# An antibody Fv against a cyanobacterial nucleotidyl transferase domain

A helical phenylalanine, the first of four clustered around one aspartate, marked the binding site. The target was a polymerase nucleotidyl transferase domain-containing protein from Cyanophyceae, possibly represented by only one domain. All structures and binding outcomes here were computed, and no affinity was measured.

Target sequence: MRKLDALKLVKSHQEELQKLGVKSLNLFGSVARDQANSQSDVDILVELDESIGFFDFFRIKHYLEDLFQCPVDLGTVDALKEHLRQPILEEAIHVF

Starting Fv: VH: QVQLVESGPGLVQPSQSLSITCTVSGFSLTDYDVHWVRQSPGKGLEWLGVIDYKGEISYNAAFISRLSITKDNSKSQVFFKMNSLQPNDTAVYYCDRDNGGEFRMDYWGQGTLVTVSA VL: DVLMTQSPLSLPVSLGDQASISCRSSQTLGPLTAALFFEWYLQKPGQSPKLLIYKGSKRFYGVPDRFSGSGSGTDFTLKISRVEAEDLGVYYCFQPFDGSATFGGGTKLEIK

The predicted pose of the binder on its target:
Amino acid sequence: MRKLDALKLVKSHQEELQKLGVKSLNLFGSVARDQANSQSDVDILVELDESIGFFDFFRIKHYLEDLFQCPVDLGTVDALKEHLRQPILEEAIHVF
Amino acid sequence: QVQLVESGPGLVQPSQSLSITCTVSGFSLTDYDVHWVRQSPGKGLEWLGVIDYKGEISYNAAFISRLSITKDNSKSQVFFKMNSLQPNDTAVYYCDRDNGGEFRMDYWGQGTLVTVSA
Amino acid sequence: DVLMTQSPLSLPVSLGDQASISCRSSQTLGPLTAALFFEWYLQKPGQSPKLLIYKGSKRFYGVPDRFSGSGSGTDFTLKISRVEAEDLGVYYCFQPFDGSATFGGGTKLEIK
């Protein structure tokens, strides 16, 4: 997935993602570096509404996997260790 | 005080259905998810499924063809049904509470032993 | 199907020893996802399992700080810095996956 194609897909589905409980979404890893190939996962960090549990998390993951037609490695910003947050977010592309 | 209590038949004949009722107290089924887990000497702990606070259900894929979970929020009861029991379904069956839907099974019932005749 | 393999199956100790228990899964949900829902449970003799560690490393309410969890991907470890008599029992790792959730086979912590 090319970086610009990933950005376009996510942005065009922002309202649906927000209805699912996504407050913000960041791309990182090989897609953010524009180095992804057909075997690459899409690495995504989100901030979620406080009410989001396991099943809603996997609904979001599956929605994104359907959108990208490839595996998605989904994580949350608050699950990152404090010292890792800033370096990862500096690499990341904030979509919304 | 949070409590979950399983009530089941004890003994089941082969090929029959198992029904267990989980009665909860100290919390509302509209706020918490309830999971089902069994424990047997041969297979250890096995996760069977969950009904979430909204009433949506996920089953372990290995059991989905014979498992049904429902609940009645007003009675504070969760109902577990499993069809076509065989002797290797002999286990202690637990219901347990998930804190905030994060798969943190923080309170467990004492369990109910279900024996399937050989 | 996902397998969760614990090592060792039995861990004999003296009181005050360090203890280390491994859990390896046959699959990962990904580096970012695997730890989010990874847990350790303790089942003492005659009791139901009790939650010890969630999100791979966070101690549940009332769990002493001698318990620590670590790991990512497919490999997770539980450590007990000084084993006390109340720590004896069977330890289980646990992780949900898409369409399933799997416990490890257990590690029995027992007196030598």
């Amino acid at each position: 997935m090319r970086k610009l194609d990933a950005l376009k897909l996510v942005k065009s589905h922002q309202e649906e993602l927000q209805k699912l409980g996504v407050k913000s979404l960041n791309l990182f890893g090989s897609v953010a570096r524009d180095q992804a190939n057909s075997q690459s996962d899409v690495d995504i960090l989100v901030e979620l509404d406080e009410s989001i549990g396991f099943f809603d998390f996997f609904r979001i993951k599956h929605y994104l996997e359907d959108l990208f037609q490839c595996p998605v490695d989904l994580g949350t910003v608050d699950a990152l260790k404090e010292h890792l947050r800033q370096p990862i977010l500096e690499e990341a592309i904030h979509v919304f | 005080q949070v409590q979950l209590v399983e009530s089941g038949p004890g003994l089941v004949q082969p090929s029959q259905s198992l029904s267990i009722t989980c009665t909860v107290s100290g919390f509302s089924l509209t706020d918490y998810d309830v999971h089902w887990v069994r424990q047997s000497p041969g297979k250890g702990l096995e996760w069977l499924g969950v009904i979430d606070y909204k009433g949506e259900i996920s089953y372990n894929a290995a059991f989905i063809s014979r498992l049904s979970i429902t609940k009645d929020n007003s009675k504070s009861q969760v109902f577990f049904k499993m069809n076509s029991l065989q002797p290797n379904d002999t286990a202690v069956y637990y219901c347990d509470r998930d804190n905030g839907g994060e798969f943190r099974m923080d309170y467990w019932g004492q369990g109910t032993l279900v024996t399937v005749s050989a | 199907d996902v397998l969760m393999t614990q090592s060792p199956l039995s861990l004999p100790v003296s009181l005050g020893d360090q203890a280390s228990i491994s859990c390896r899964s046959s699959q990962t949900l990904g580096p970012l996802t695997a730890a989010l829902f990874f847990e350790w449970y303790l089942q003492k003799p005659g009791q139901s399992p009790k939650l010890l560690i969630y999100k791979g490393s966070k101690r549940f309410y009332g769990v002493p700080d001698r318990f620590s969890g670590s790991g990512s991907g497919t490999d997770f470890t539980l450590k007990i810095s000084r084993v006390e008599a109340e720590d004896l029992g069977v330890y289980y790792c646990f992780q949900p996956f898409d369409g399933s959730a799997t416990f490890g086979g257990g590690t029995k912590l027992e007196i030598k």

The prefixes H: and L: mark the binder's heavy and light chains, and unprefixed residues belong to the target. Numbering is sequential along each chain and follows no antibody scheme.

In the starting model, F54 met H:F103, L:F37 and L:P96, while F55 lay against CDR-H2. That loop also formed salt bridges with D56 and R59. CDR-L1 reached from F57 and F58 to the strand containing D73 and L74. Each design was made from, and compared with, the best so far, called the working design.

## 1. Position H:100

G to L at position H:100 was predicted to make binding no different. In CDR-H3, the glycine had only grazed G53, and the leucine brushed the loop from E50 to G53 without packing firmly. New hydrogen bonds from L:T33 to D73 and L:K58 to D78 may have offset a lost backbone bond between H:G101 and F54. The mutation was not kept.

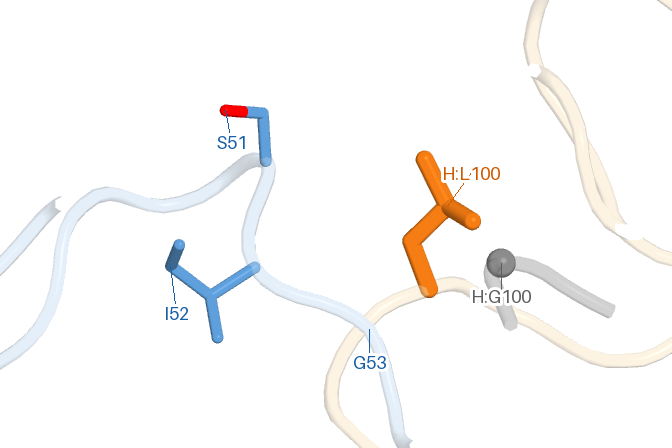
G to L at H:100 near S51, I52 and G53, with the old side chain gray, the new one orange and target residues blue. Here and below, any dashes link polar atoms that lie close in one sampled model; the text counts only contacts that most of the models share.

## 2. Position L:33

T to Y at position L:33 had an unfavorable predicted effect on binding. This CDR-L1 threonine had packed on F57 and hydrogen-bonded to the L74 backbone. The variant could not be placed reliably on the target, so its contacts were unknown. Tyrosine probably carried too much bulk, with its hydroxyl too far out to replace threonine's. Threonine stayed.

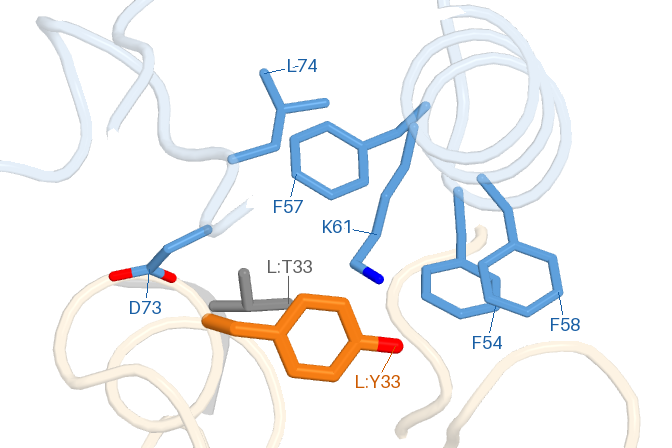
T to Y at L:33, with F54, F57, F58, K61, D73 and L74.

## 3. Positions H:57 and H:58

As a result of I to L at position H:57 and S to A at position H:58, predicted affinity increased. Neither residue at H:57 made lasting contact with the target. Its CDR-H2 neighbor packed on F55 both before and after, and alanine's methyl group may have suited the ring better than a polar hydroxyl.

Elsewhere, L:K58 gained a hydrogen bond to the D78 backbone, and L:L36 left A79. Neither mutation was tested alone, and both entered the working design.

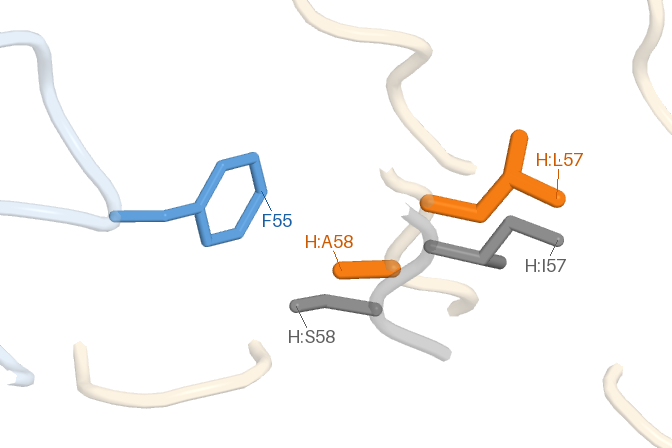
S to A at H:58 and I to L at H:57, with F55.

## 4. Positions H:103 and L:29

Following F to E at position H:103 and L to I at position L:29, the modelled complex showed essentially unchanged binding. The CDR-H3 phenylalanine had covered G53, F54 and F57, whereas glutamate held no steady contact. In CDR-L1, the leucine had skimmed K61 and D73, and the isoleucine packed on F58.

H:D98 and H:R104 also came to rest against F54. The new packing may have compensated for the missing ring. Neither mutation was kept.

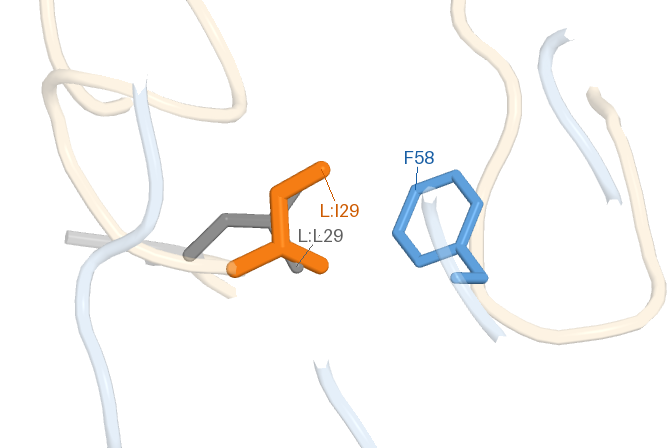
L to I at L:29, with F58.

## 5. Positions H:103 and L:33

Predicted binding after F to M at position H:103 and T to L at position L:33 was worse than that of the working design. Methionine did not take up the ring's contacts. L:T33, which now hydrogen-bonded to both D73 and L74, gave way to a leucine that only packed on F57 and L74. L:L32 also lost its backbone bond to D73.

Because design 4 had tolerated losing the ring, the broken hydrogen bonds were the likelier cause, though this was not isolated. Both mutations were discarded.

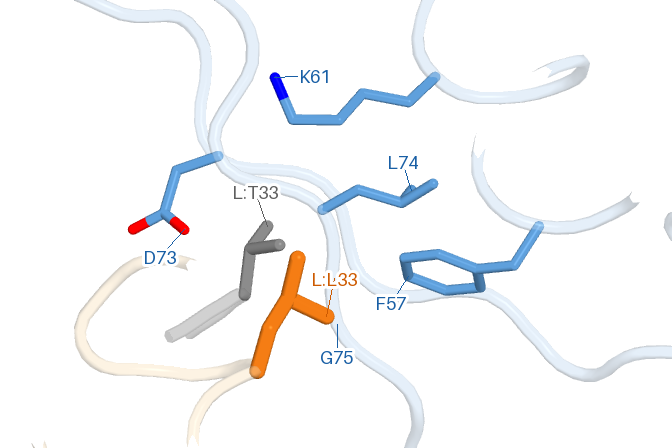
T to L at L:33, with F57, K61, D73, L74 and G75.

## 6. Position H:100

With G to L at position H:100 in place, now on the background of design 3, predicted binding was about the same as for the working design. The glycine had no steady partner. Leucine packed on S51 and I52, and L:L36 regained A79. Extra contact along this loop apparently added little, and glycine was retained.

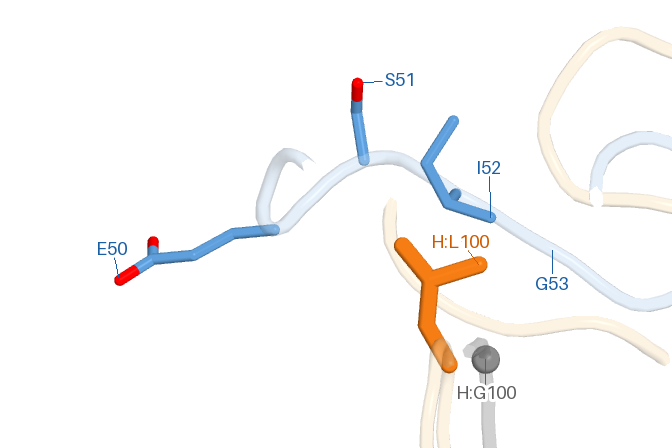
G to L at H:100, with E50, S51, I52 and G53.

## 7. Position L:33

On this prediction, T to E at position L:33 made binding weaker. Glutamate packed on F57 and K61, formed a salt bridge with K61 and kept a hydrogen bond to the L74 backbone. However, it brought negative charge close to D73, and the main chain of L:32 and L:33 lost its bonds to the strand. The salt bridge seemingly could not repay those costs, so threonine remained.

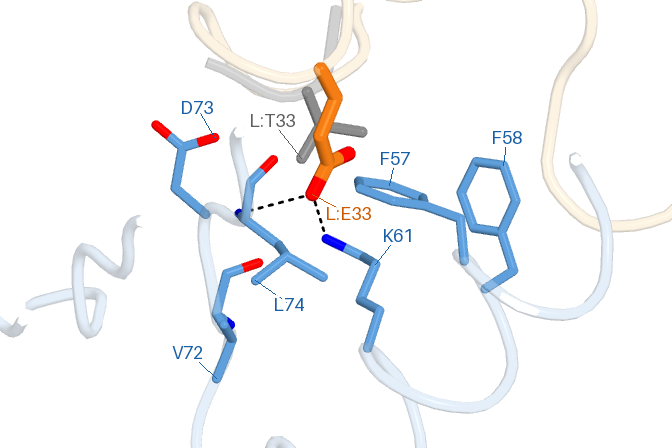
T to E at L:33, with F57, F58, K61, V72, D73 and L74.

## 8. Positions H:101, L:32, L:37 and L:97

This design combined G to E at position H:101, L to G at position L:32, F to W at position L:37 and F to I at position L:97. The predicted effect was highly unfavorable, and no dependable binding pose emerged.

L:L32 had packed on and hydrogen-bonded to D73, and L:F37 had packed on F57 and F58. H:G101 had only brushed I52 and G53, as L:F97 had F54 and F58. Glycine may have loosened CDR-L1 while tryptophan crowded the helix, but the effects could not be separated. All four were dropped.

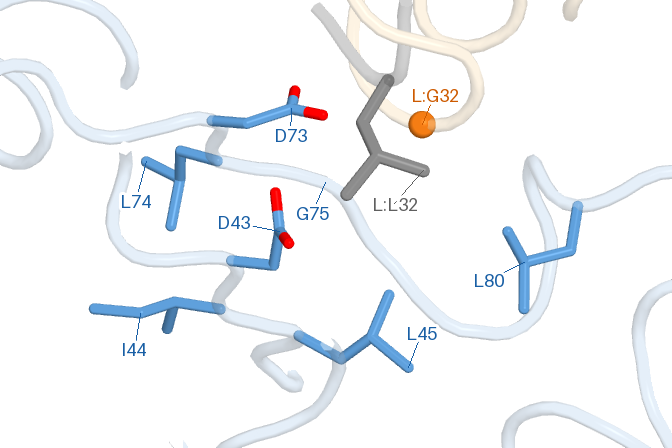
L to G at L:32, with D43, I44, L45, D73, L74, G75 and L80.

## 9. Positions H:56 and H:101

As a result of E to Q at position H:56 and G to V at position H:101, computed affinity decreased. Glutamine removed a like-charge approach to D56 but reduced the salt bridge with R59 to a hydrogen bond. Valine, like glycine, barely reached the loop around I52. Either the lost charge pair or a stiffer CDR-H3 could have been responsible, and neither mutation was kept.

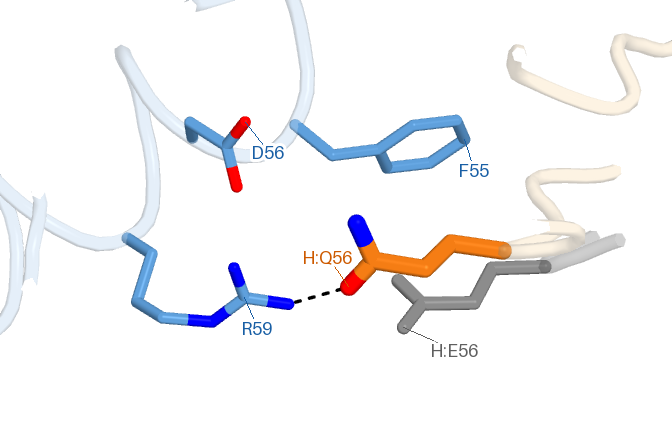
E to Q at H:56, with F55, D56 and R59.

## 10. Positions H:50 and L:33

Following V to D at position H:50 and T to K at position L:33, the complex showed greatly impaired predicted binding, with no reliable pose. The CDR-H2 valine had packed on F55, where a carboxylate would probably be costly to bury. Lysine could hardly have copied threonine's short reach to the strand, and may have been repelled by K61. Either could have done the damage, and both were rejected.

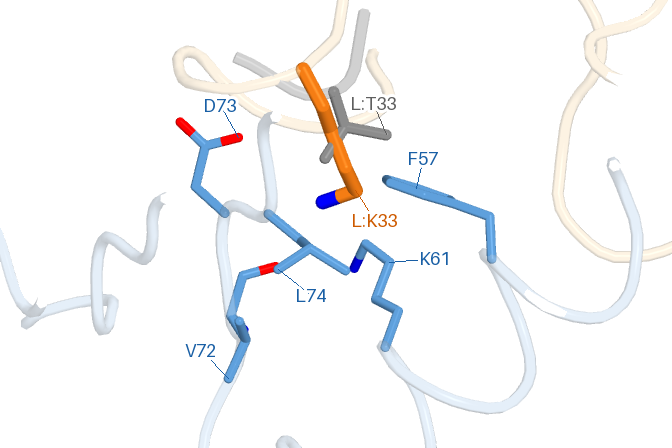
T to K at L:33, laid onto the earlier design's pose, with F57, K61, V72, D73 and L74.

## 11. Position H:54

Predicted binding after K to E at position H:54 was on par with that of the working design. The CDR-H2 lysine had paired with D56 while lying near the like charge of R59. Glutamate engaged neither steadily. An attraction and a repulsion had disappeared together and perhaps cancelled. Lysine stayed.

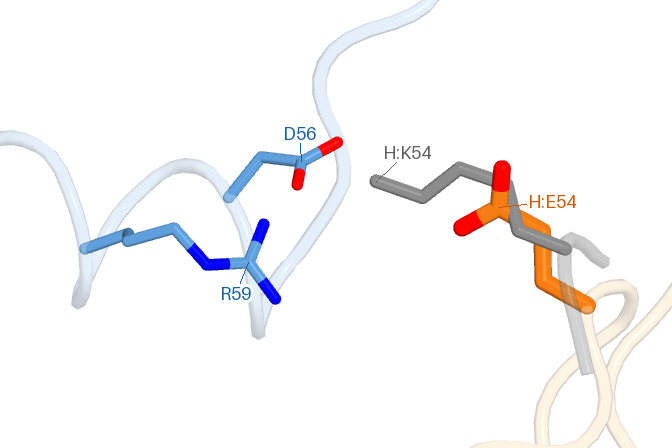
K to E at H:54, with D56 and R59.

## 12. Position L:96

With P to R at position L:96 in place, predicted binding was far stronger than for the working design. Both residues packed on F54 from CDR-L3. Elsewhere, H:E56 gained packing on F55 and L:S57 on K81, while H:E102 approached the like-charged D78 and L:K58 lost its bond to that residue.

These contacts did not explain so large a gain. Arginine can lay its positive guanidinium group against an aromatic ring, and removing proline may have relaxed the loop, but both ideas remained inferences. The mutation joined the working design.

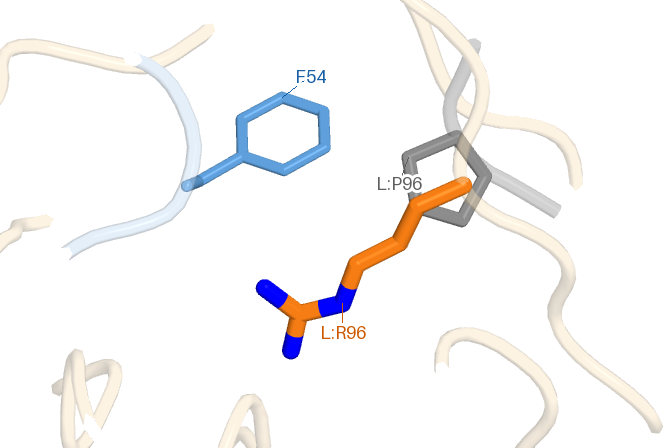
P to R at L:96, with F54.

## 13. Positions H:33, H:52, L:33 and L:55

Together, D to I at position H:33, D to K at position H:52, T to Y at position L:33 and K to W at position L:55 were predicted to make binding far weaker. The variant had no trustworthy pose.

H:D33 had grazed F54, H:D52 had packed on F55, and L:K55 in CDR-L2 had packed on A79 and formed a salt bridge with D78, which tryptophan could not make. Tyrosine at L:33 had already been unfavorable alone, but the others may have compounded the loss. None was carried forward.

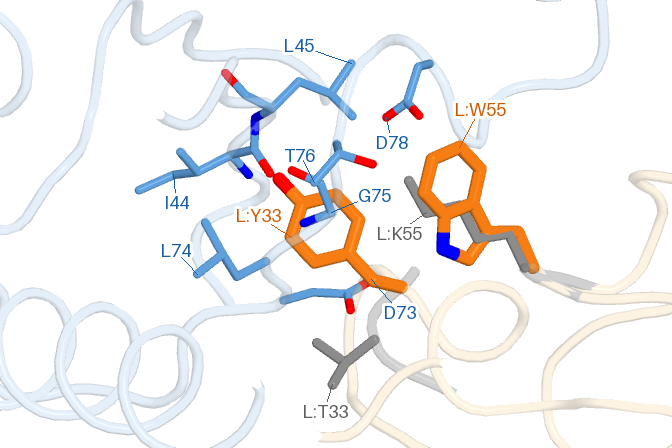
T to Y at L:33 and K to W at L:55, laid onto the earlier design's pose, with I44, L45, D73, L74, G75, T76 and D78.

## 14. Positions H:55, H:99, H:100 and L:36

This design combined G to D at position H:55, N to R at position H:99, G to L at position H:100 and L to V at position L:36. The predicted effect was favorable. Positions H:55 and H:99 made no steady target contact before or after, while H:L100 packed on S51. In CDR-L1, valine kept leucine's contacts with F57 and T76 and added G75.

L:T33 gained a hydrogen bond to D73, H:F103 reached I52, and L:L32 exchanged F28 and G75 for L45, although L:L29 left F58. The smaller valine may have reseated CDR-L1, but no mutation could be credited alone. All four entered the working design.

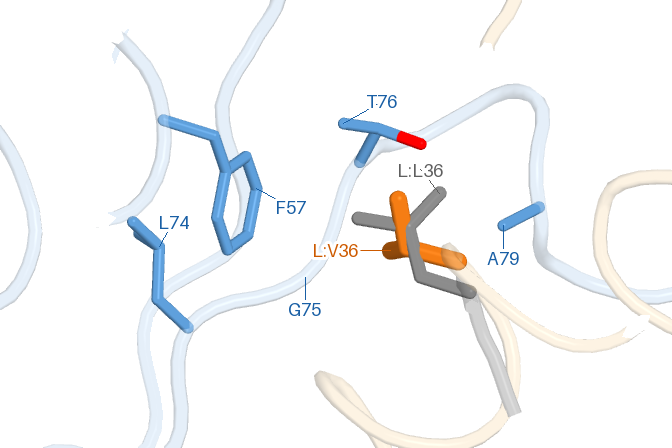
L to V at L:36, with F57, L74, G75, T76 and A79.

## 15. Positions L:32 and L:37

As a result of L to T at position L:32 and F to Y at position L:37, predicted affinity decreased sharply, and the binder could not be positioned with confidence. The leucine had packed on D43, L45 and D73, and the phenylalanine on F54, F57 and F58. Threonine offered less nonpolar surface, and tyrosine may have pushed a hydroxyl among the rings. As in design 8, both positions changed together, leaving the cause unresolved. Neither mutation was kept.

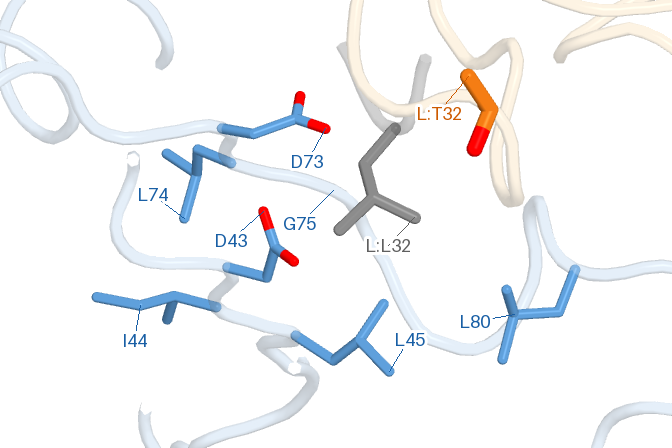
L to T at L:32, laid onto the earlier design's pose, with D43, I44, L45, D73, L74, G75 and L80.

## The resulting binder

Design 14, carrying the mutations of designs 3 and 12, was the best overall. Its interface was modelled with confidence, and its predicted binding was far better than the starting Fv's.

Final Fv: VH: QVQLVESGPGLVQPSQSLSITCTVSGFSLTDYDVHWVRQSPGKGLEWLGVIDYKDELAYNAAFISRLSITKDNSKSQVFFKMNSLQPNDTAVYYCDRDRLGEFRMDYWGQGTLVTVSA VL: DVLMTQSPLSLPVSLGDQASISCRSSQTLGPLTAAVFFEWYLQKPGQSPKLLIYKGSKRFYGVPDRFSGSGSGTDFTLKISRVEAEDLGVYYCFQRFDGSATFGGGTKLEIK

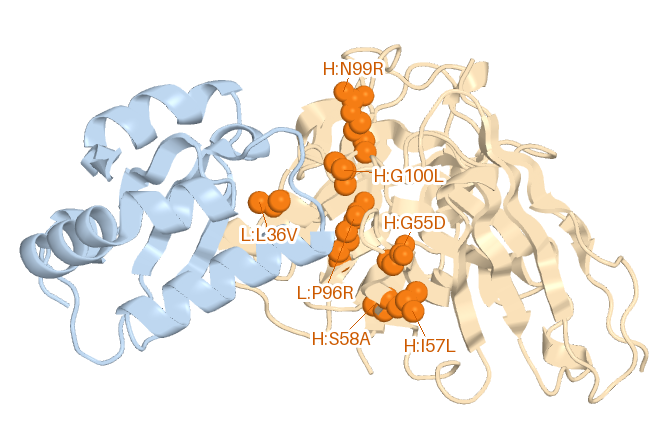
The final complex, with the target pale blue, the binder pale orange and side chains that differ from the start as orange spheres.

## What the predictions favored

The predictions favored a binder that covered the phenylalanine cluster and hydrogen-bonded to the strand at D73 and L74. At the strand they preferred small, hydroxyl-bearing L:T33, since every design with an aromatic, larger aliphatic or charged residue there fared worse. Nonpolar L:L32 and L:F37 flanked it and were best left intact, although they were only tested together.

F54 was best met by arginine at L:96, the clearest single gain. H:F103 also covered it but could be lost in one combination. Small nonpolar residues suited H:50 and H:58 against F55, and L:36 against F57, though that evidence came from combined mutations.

Around the rim, the favored design paired H:E56 with R59, and L:K55 and L:K58 with D78. Reversing the charge at H:54 or adding leucine at H:100 did little alone. The changes to avoid were those likely to break the strand hydrogen bonds, put negative charge beside D73, or press bulky or polar groups into the close packing around the rings.